# Tuning a helical minibinder against a bacterial glyoxalase

The target is a glyoxalase from Actinomycetota: MPSTTSSITEIGRVIIPVADQDRALAFYTEKLGLDVIADIPFGEGDRWIEVAPPGARTAVAFGPVLDGRVGVPTGVSFKTPDADALHDELAARGVDVDDVIAPPGAPRMFFFRDADSNTLHAAQEV

The starting design is an 89-residue minibinder: GGFVDEKKFEEGMKYLAENPDALFLFSAQLYKKAKEKEGPSVEEYFEAARRLMSQFPSAKELAKKLLEVFLESKSKEEFLRRFLELVEQ

The predicted pose of the binder on its target:
């Protein structure tokens, strides 16, 4: 039996800073292929947006009020069945990708930037 | 409410009614946006969200109220002002 006490069960969402929510939405849906979970506009381009991979329970969120800083190392790590294929697809779509690396004992992985130069990570599923 | 896509806002409120943790965060961000010139601290806008949610018996009732205020508002500025009035009740 797992733990008998209350524990963290999931990361519900991770909030990423963005300067332009429309541009961010286009990046995460068109470049990364994430689904829109919620898109709640409340005027003059301000929205609450949640996106996630198909079937995933954890979402990436962008709100108009998070902070003014962009271009940060987010720490968000996506999983993919094939890191090299994903890398090449993202590069072909104009995404700013680093080379694929394969540290000893680790799966293939790479870092990349979203439309606001935030750093993201992708790693091959084991 | 016709200053933005009312159908999307209504769908959003239905989502938030079933996701109270997202509703809390949404409310905090509305407060931060409404007070952006003052630069509220993280503690201030989370406390505002907590206070607002505690005024309603459920996420469904708060989401319904936010939809009502949104539909009655003619601009983002009016919506946010009326949102602040709710927080301060």
């Amino acid at each position: 039996m797992p733990s008998t006490t209350s524990s963290i069960t999931e990361i519900g969402r991770v909030i990423i800073p963005v300067a332009d929510q429309d541009r961010a939405l286009a990046f995460y849906t068109e470049k990364l292929g994430l689904d829109v979970i919620a898109d709640i506009p409340f005027g003059e381009g301000d929205r609450w947006i949640e996106v996630a991979p198909p079937g995933a329970r954890t979402a990436v969120a962008f709100g108009p009020v998070l902070d003014g800083r962009v271009g940060v190392p987010t720490g968000v790590s996506f999983k993919t069945p094939d890191a090299d294929a994903l890398h090449d697809e993202l590069a072909a779509r104009g995404v700013d990708v680093d080379d694929v690396i394969a540290p000893p004992g680790a799966p293939r992985m790479f870092f990349f930037r979203d439309a606001d130069s935030n750093t993201l990570h992708a790693a091959q599923e084991v | 409410g016709g200053f933005v896509d009312e159908k999307k806002f209504e769908e959003g409120m239905k989502y938030l009614a079933e996701n109270p943790d997202a509703l809390f965060l949404f409310s905090a961000q509305l407060y931060k946006k409404a007070k952006e010139k003052e630069g509220p601290s993280v503690e201030e806008y989370f406390e505002a969200a907590r206070r607002l949610m505690s005024q309603f018996p459920s996420a469904k009732e708060l989401a319904k109220k936010l939809l009502e205020v949104f539909l009655e508002s003619k601009s983002k500025e009016e919506f946010l002002r009326r949102f602040l009035e709710l927080v301060e009740q």

The site spans several target strands and nearby loops. Hydrophobic I40, F42 and W48 lie among charged R13, D39, E44, D46 and E50, with a loop from G63 to D67 alongside.

All structures and binding effects here come from computation, not experiment. Each mutant is made from, and compared with, the best design so far, called the template.

## 1. Q29L

Q29L, in the binder's second helix, is predicted to improve binding. Glutamine rests against target W48, while leucine also reaches F42 and P64. A nonpolar side chain probably suits this greasy patch better than an amide. The mutant becomes the template.

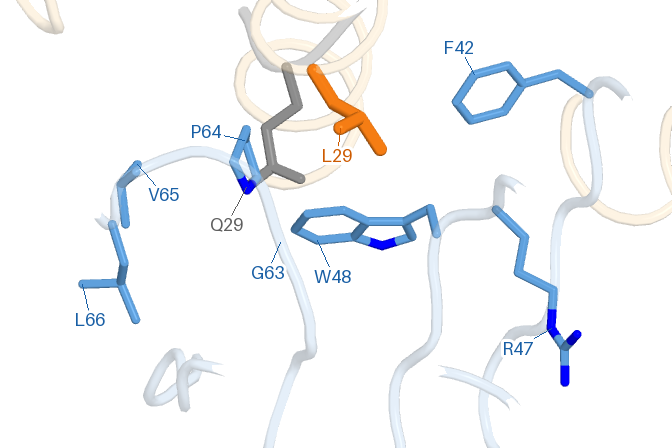
Q29L near target F42, W48 and P64, with the old side chain gray, the new one orange and target residues blue. The close-ups each come from a single predicted structure, whose polar contacts are dashed; the text follows the consensus of the predictions, so the two can differ.

## 2. A22E and L29G

These two substitutions in helix 2 are together predicted to bind worse. Binder E22 forms a salt bridge with target R13 but sits near the like-charged E50. Glycine at 29 gives up leucine's packing with target F42 and W48 and tends to destabilize helices. Either change could be responsible.

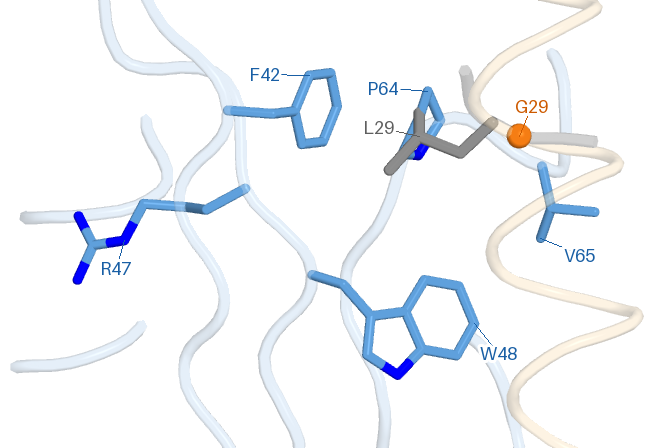
L29G beside target F42, W48, P64 and V65.

## 3. K76M

In helix 5, K76M is predicted to impair binding. Lysine forms salt bridges with target E44 and D46, whereas methionine only leans on F42 and G43. This acidic edge seems to favor a positive charge, and lysine stays.

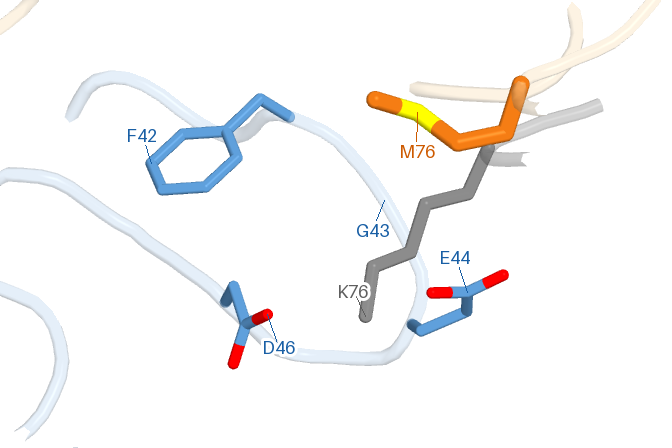
K76M with target F42, G43, E44 and D46.

## 4. A22S

The A22S mutant is predicted to bind better. Alanine only grazes target R13 and E50, but serine hydrogen-bonds to both. A small hydroxyl can donate and accept hydrogen bonds, which plausibly suits a spot between opposite charges. S22 joins the template.

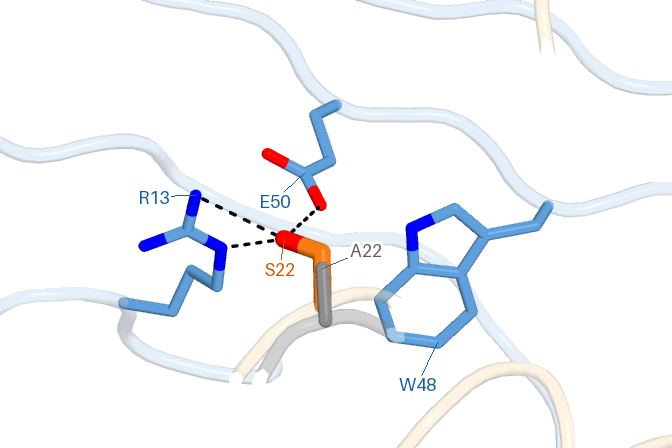
A22S near target R13, W48 and E50.

## 5. Y45F

Y45F, in helix 3, is predicted to bind worse. Both rings touch target V65, but only tyrosine hydrogen-bonds to its backbone. Since the residues differ by just a hydroxyl, that bond is the likely reason.

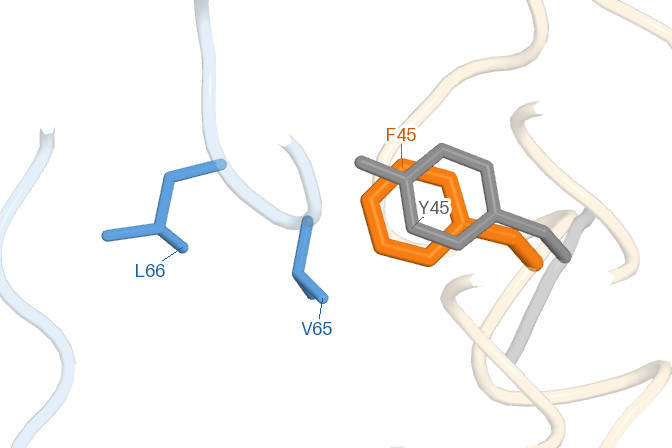
Y45F next to target V65 and L66.

## 6. G12T and S22Y

Combining G12T in helix 1 with S22Y is predicted to impair binding severely. The complex cannot be modelled reliably, so the new contacts are unknown. In the template, binder G12 skims target I40 and S22 bonds to R13 and E50. Larger residues might crowd either spot.

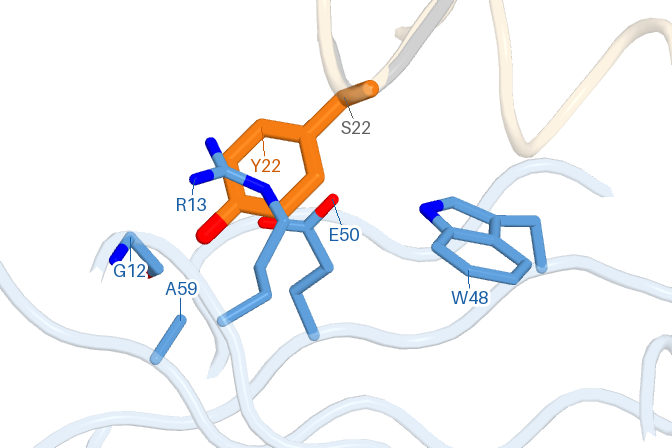
S22Y, overlaid on the earlier design's pose, near target R13, W48 and E50.

## 7. Y15K

With Y15K in helix 1, the design is predicted to bind far worse. Tyrosine lies against target I37, A38 and E50 and hydrogen-bonds to R13 and E50. Lysine manages only a hydrogen bond to the I37 backbone. A flexible charged chain apparently cannot replace the ring and its hydroxyl.

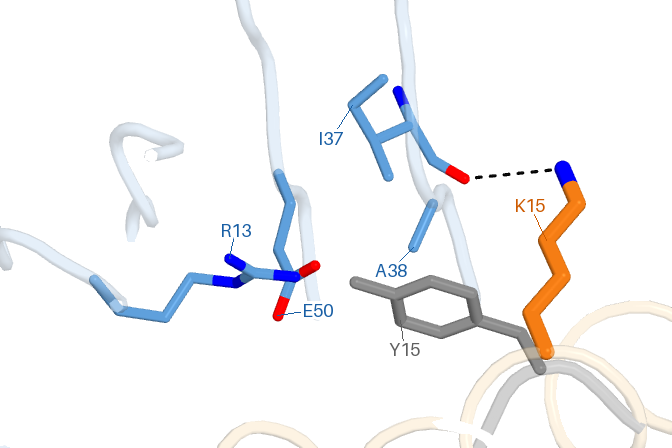
Y15K among target R13, I37, A38 and E50.

## 8. F26W

F26W, in helix 2, is predicted to bind much worse. Phenylalanine nestles among target I40, F42 and W48. Tryptophan may be too large for that space, though this is a guess because the mutant's placement is uncertain.

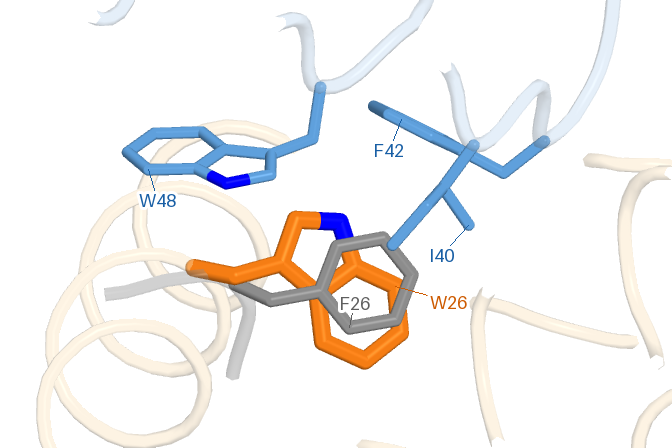
F26W with target I40, F42 and W48.

## 9. D5E and Y15A

This pair is predicted to impair binding greatly. In the binder's N-terminal loop, E5 settles against target P41 and gains a hydrogen bond to the G43 backbone. Alanine at 15, however, keeps none of tyrosine's contacts. That loss is the likelier cause given Y15K, although neither substitution is tested alone.

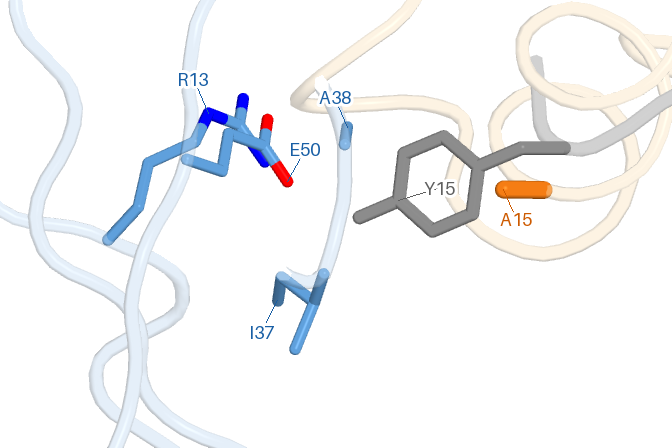
Y15A near target R13, I37, A38 and E50.

## 10. L29R

L29R is predicted to leave binding about the same. Arginine keeps contact with target F42 and W48, loses P64 and V65, and hydrogen-bonds to the F62 backbone. Its long hydrocarbon stem may partly stand in for leucine. The template keeps L29.

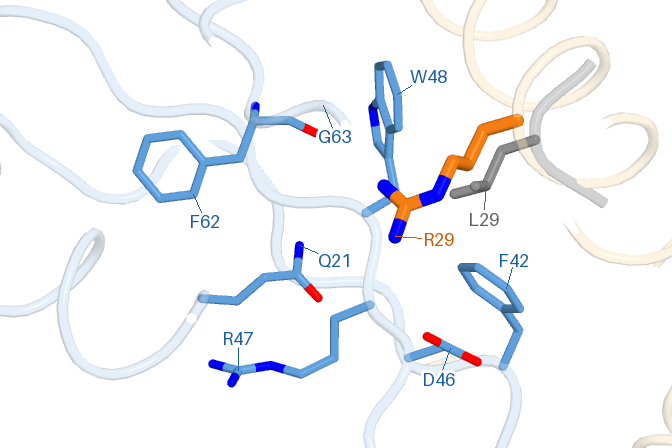
L29R near target F42, W48 and F62.

## 11. L29F

Predicted binding is essentially unchanged by L29F. The ring covers target F42, W48 and P64, but it and binder K32 both lose touch with V65. Small gains elsewhere may offset this, and leucine stays.

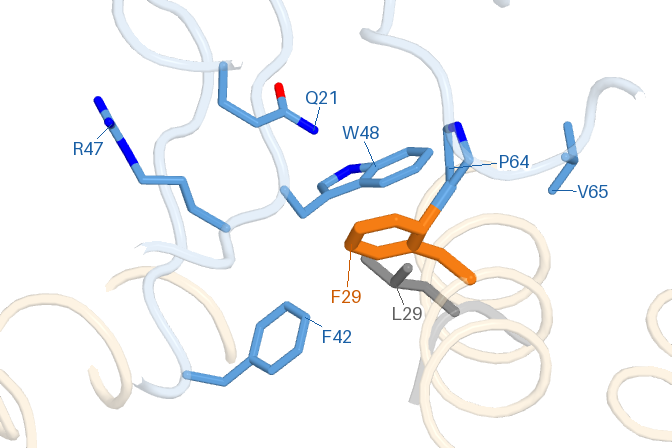
L29F beside target F42, W48, P64 and V65.

## 12. D21S and F26Y

Together, these helix 2 substitutions are predicted to bind far worse. No trustworthy model of the complex emerges. In the template, binder D21 only brushes target R13, while F26 sits in the hydrophobic cluster. An added hydroxyl there is the more natural suspect, but D21S cannot be excluded.

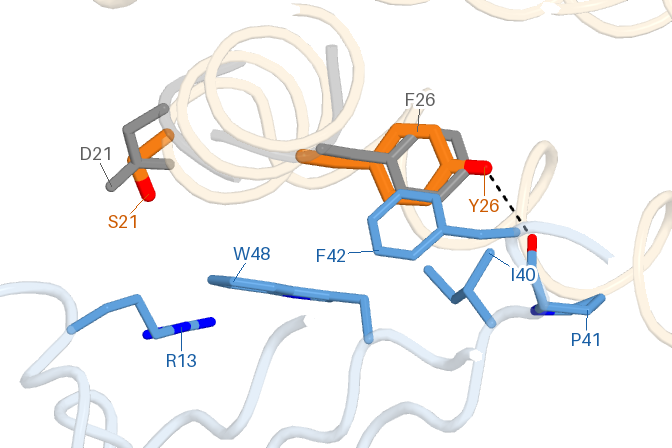
F26Y and D21S with target R13, I40, F42 and W48.

## 13. K76R

K76R is predicted to improve binding. Arginine preserves the salt bridges to target E44 and D46 and adds a hydrogen bond to the G43 backbone. Its broad guanidinium group probably serves these neighboring partners better than lysine's amine. R76 is carried forward.

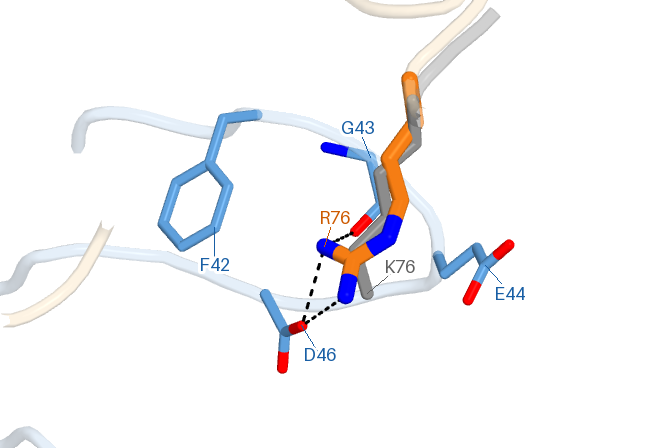
K76R with target F42, G43, E44 and D46.

## 14. L29Y

The L29Y mutant is predicted to bind worse. Tyrosine touches target F42, W48 and P64, just as phenylalanine does, so its own contacts do not explain the drop. Nearby losses may contribute, including the salt bridge from binder K32 to target D67.

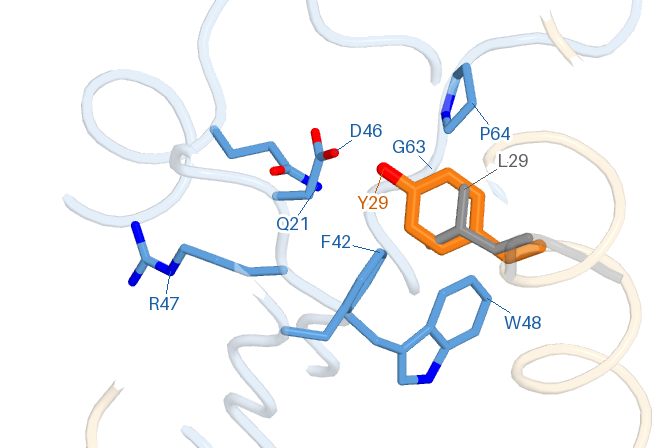
L29Y near target F42, W48 and P64.

## 15. V4A and F79N

V4A in the N-terminal loop, paired with F79N in helix 5, is predicted to impair binding. Valine contacts target P41 and F42, and phenylalanine also meets F42. Neither replacement stays in touch with the target. Covering F42 appears useful, though the two contributions cannot be separated.

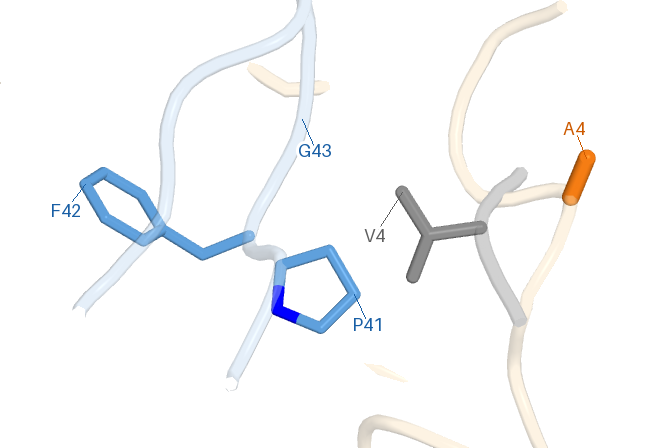
V4A beside target P41, F42 and G43.

## 16. Y45R and A48G

With both substitutions in helix 3, the design is predicted to bind better. Binder R45 retains the hydrogen bond to the target's V65 backbone and adds a salt bridge to D67. Binder position 48 makes no lasting contact before or after. The salt bridge is a plausible explanation, but an indirect effect of glycine remains possible. Both enter the template.

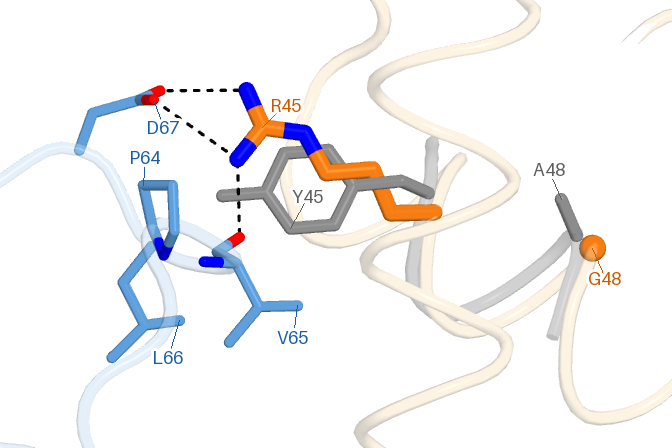
Y45R and A48G with target P64, V65, L66 and D67.

## 17. F26I and R76I

F26I with R76I is predicted to bind far worse. Binder I26 still touches target I40, F42 and W48, though perhaps less snugly. Binder I76 merely rests against target E44, losing the salt bridges and the backbone hydrogen bond. The lost charge echoes K76M, but F26I may share the blame.

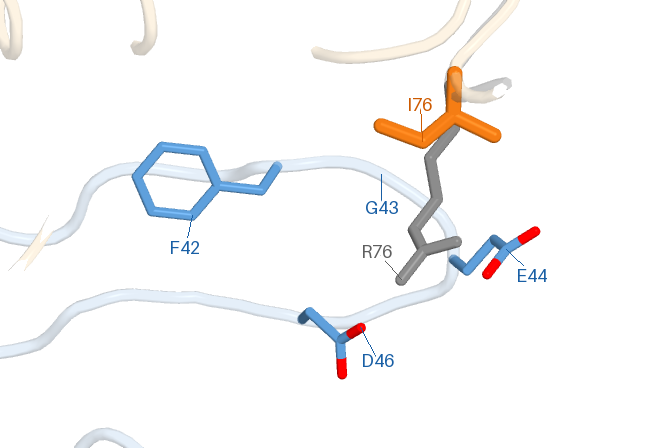
R76I with target F42, G43, E44 and D46.

## The best design

Mutant 16 is the best overall, carrying A22S, Q29L, Y45R, A48G and K76R. It is predicted to bind far better than the starting design, and its interface is modelled with confidence.

Final sequence: GGFVDEKKFEEGMKYLAENPDSLFLFSALLYKKAKEKEGPSVEERFEGARRLMSQFPSAKELAKKLLEVFLESKSREEFLRRFLELVEQ

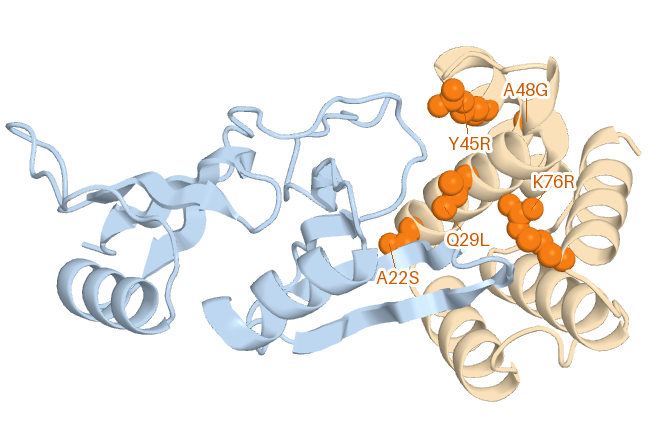
The final complex, with the target pale blue, the binder pale orange and side chains that differ from the start as orange spheres.

## What this target wants

The predictions favor a hydrophobic center over target I40, F42 and W48, built around binder F26 and L29 and flanked by V4 and F79. Keep phenylalanine at 26, since every mutant that replaces it is predicted to bind far worse, though only tryptophan is tried alone. Position 29 is more forgiving: phenylalanine and arginine roughly match leucine, while glutamine and tyrosine fall short.

Around that center, the models favor well-matched polar groups. Target R13 and E50 pair with a tyrosine at binder position 15 and a small serine at 22. Target E44 and D46 call for a positive residue at 76, preferably arginine. Binder position 45 benefits from a hydrogen bond to the target's V65 backbone, and arginine there also reaches D67.

On these predictions, avoid removing the tyrosine at 15, the charge at 76 or the hydrogen-bond donor at 45. Be wary also of enlarging positions 22 and 26, or trimming the side chains that cover target F42.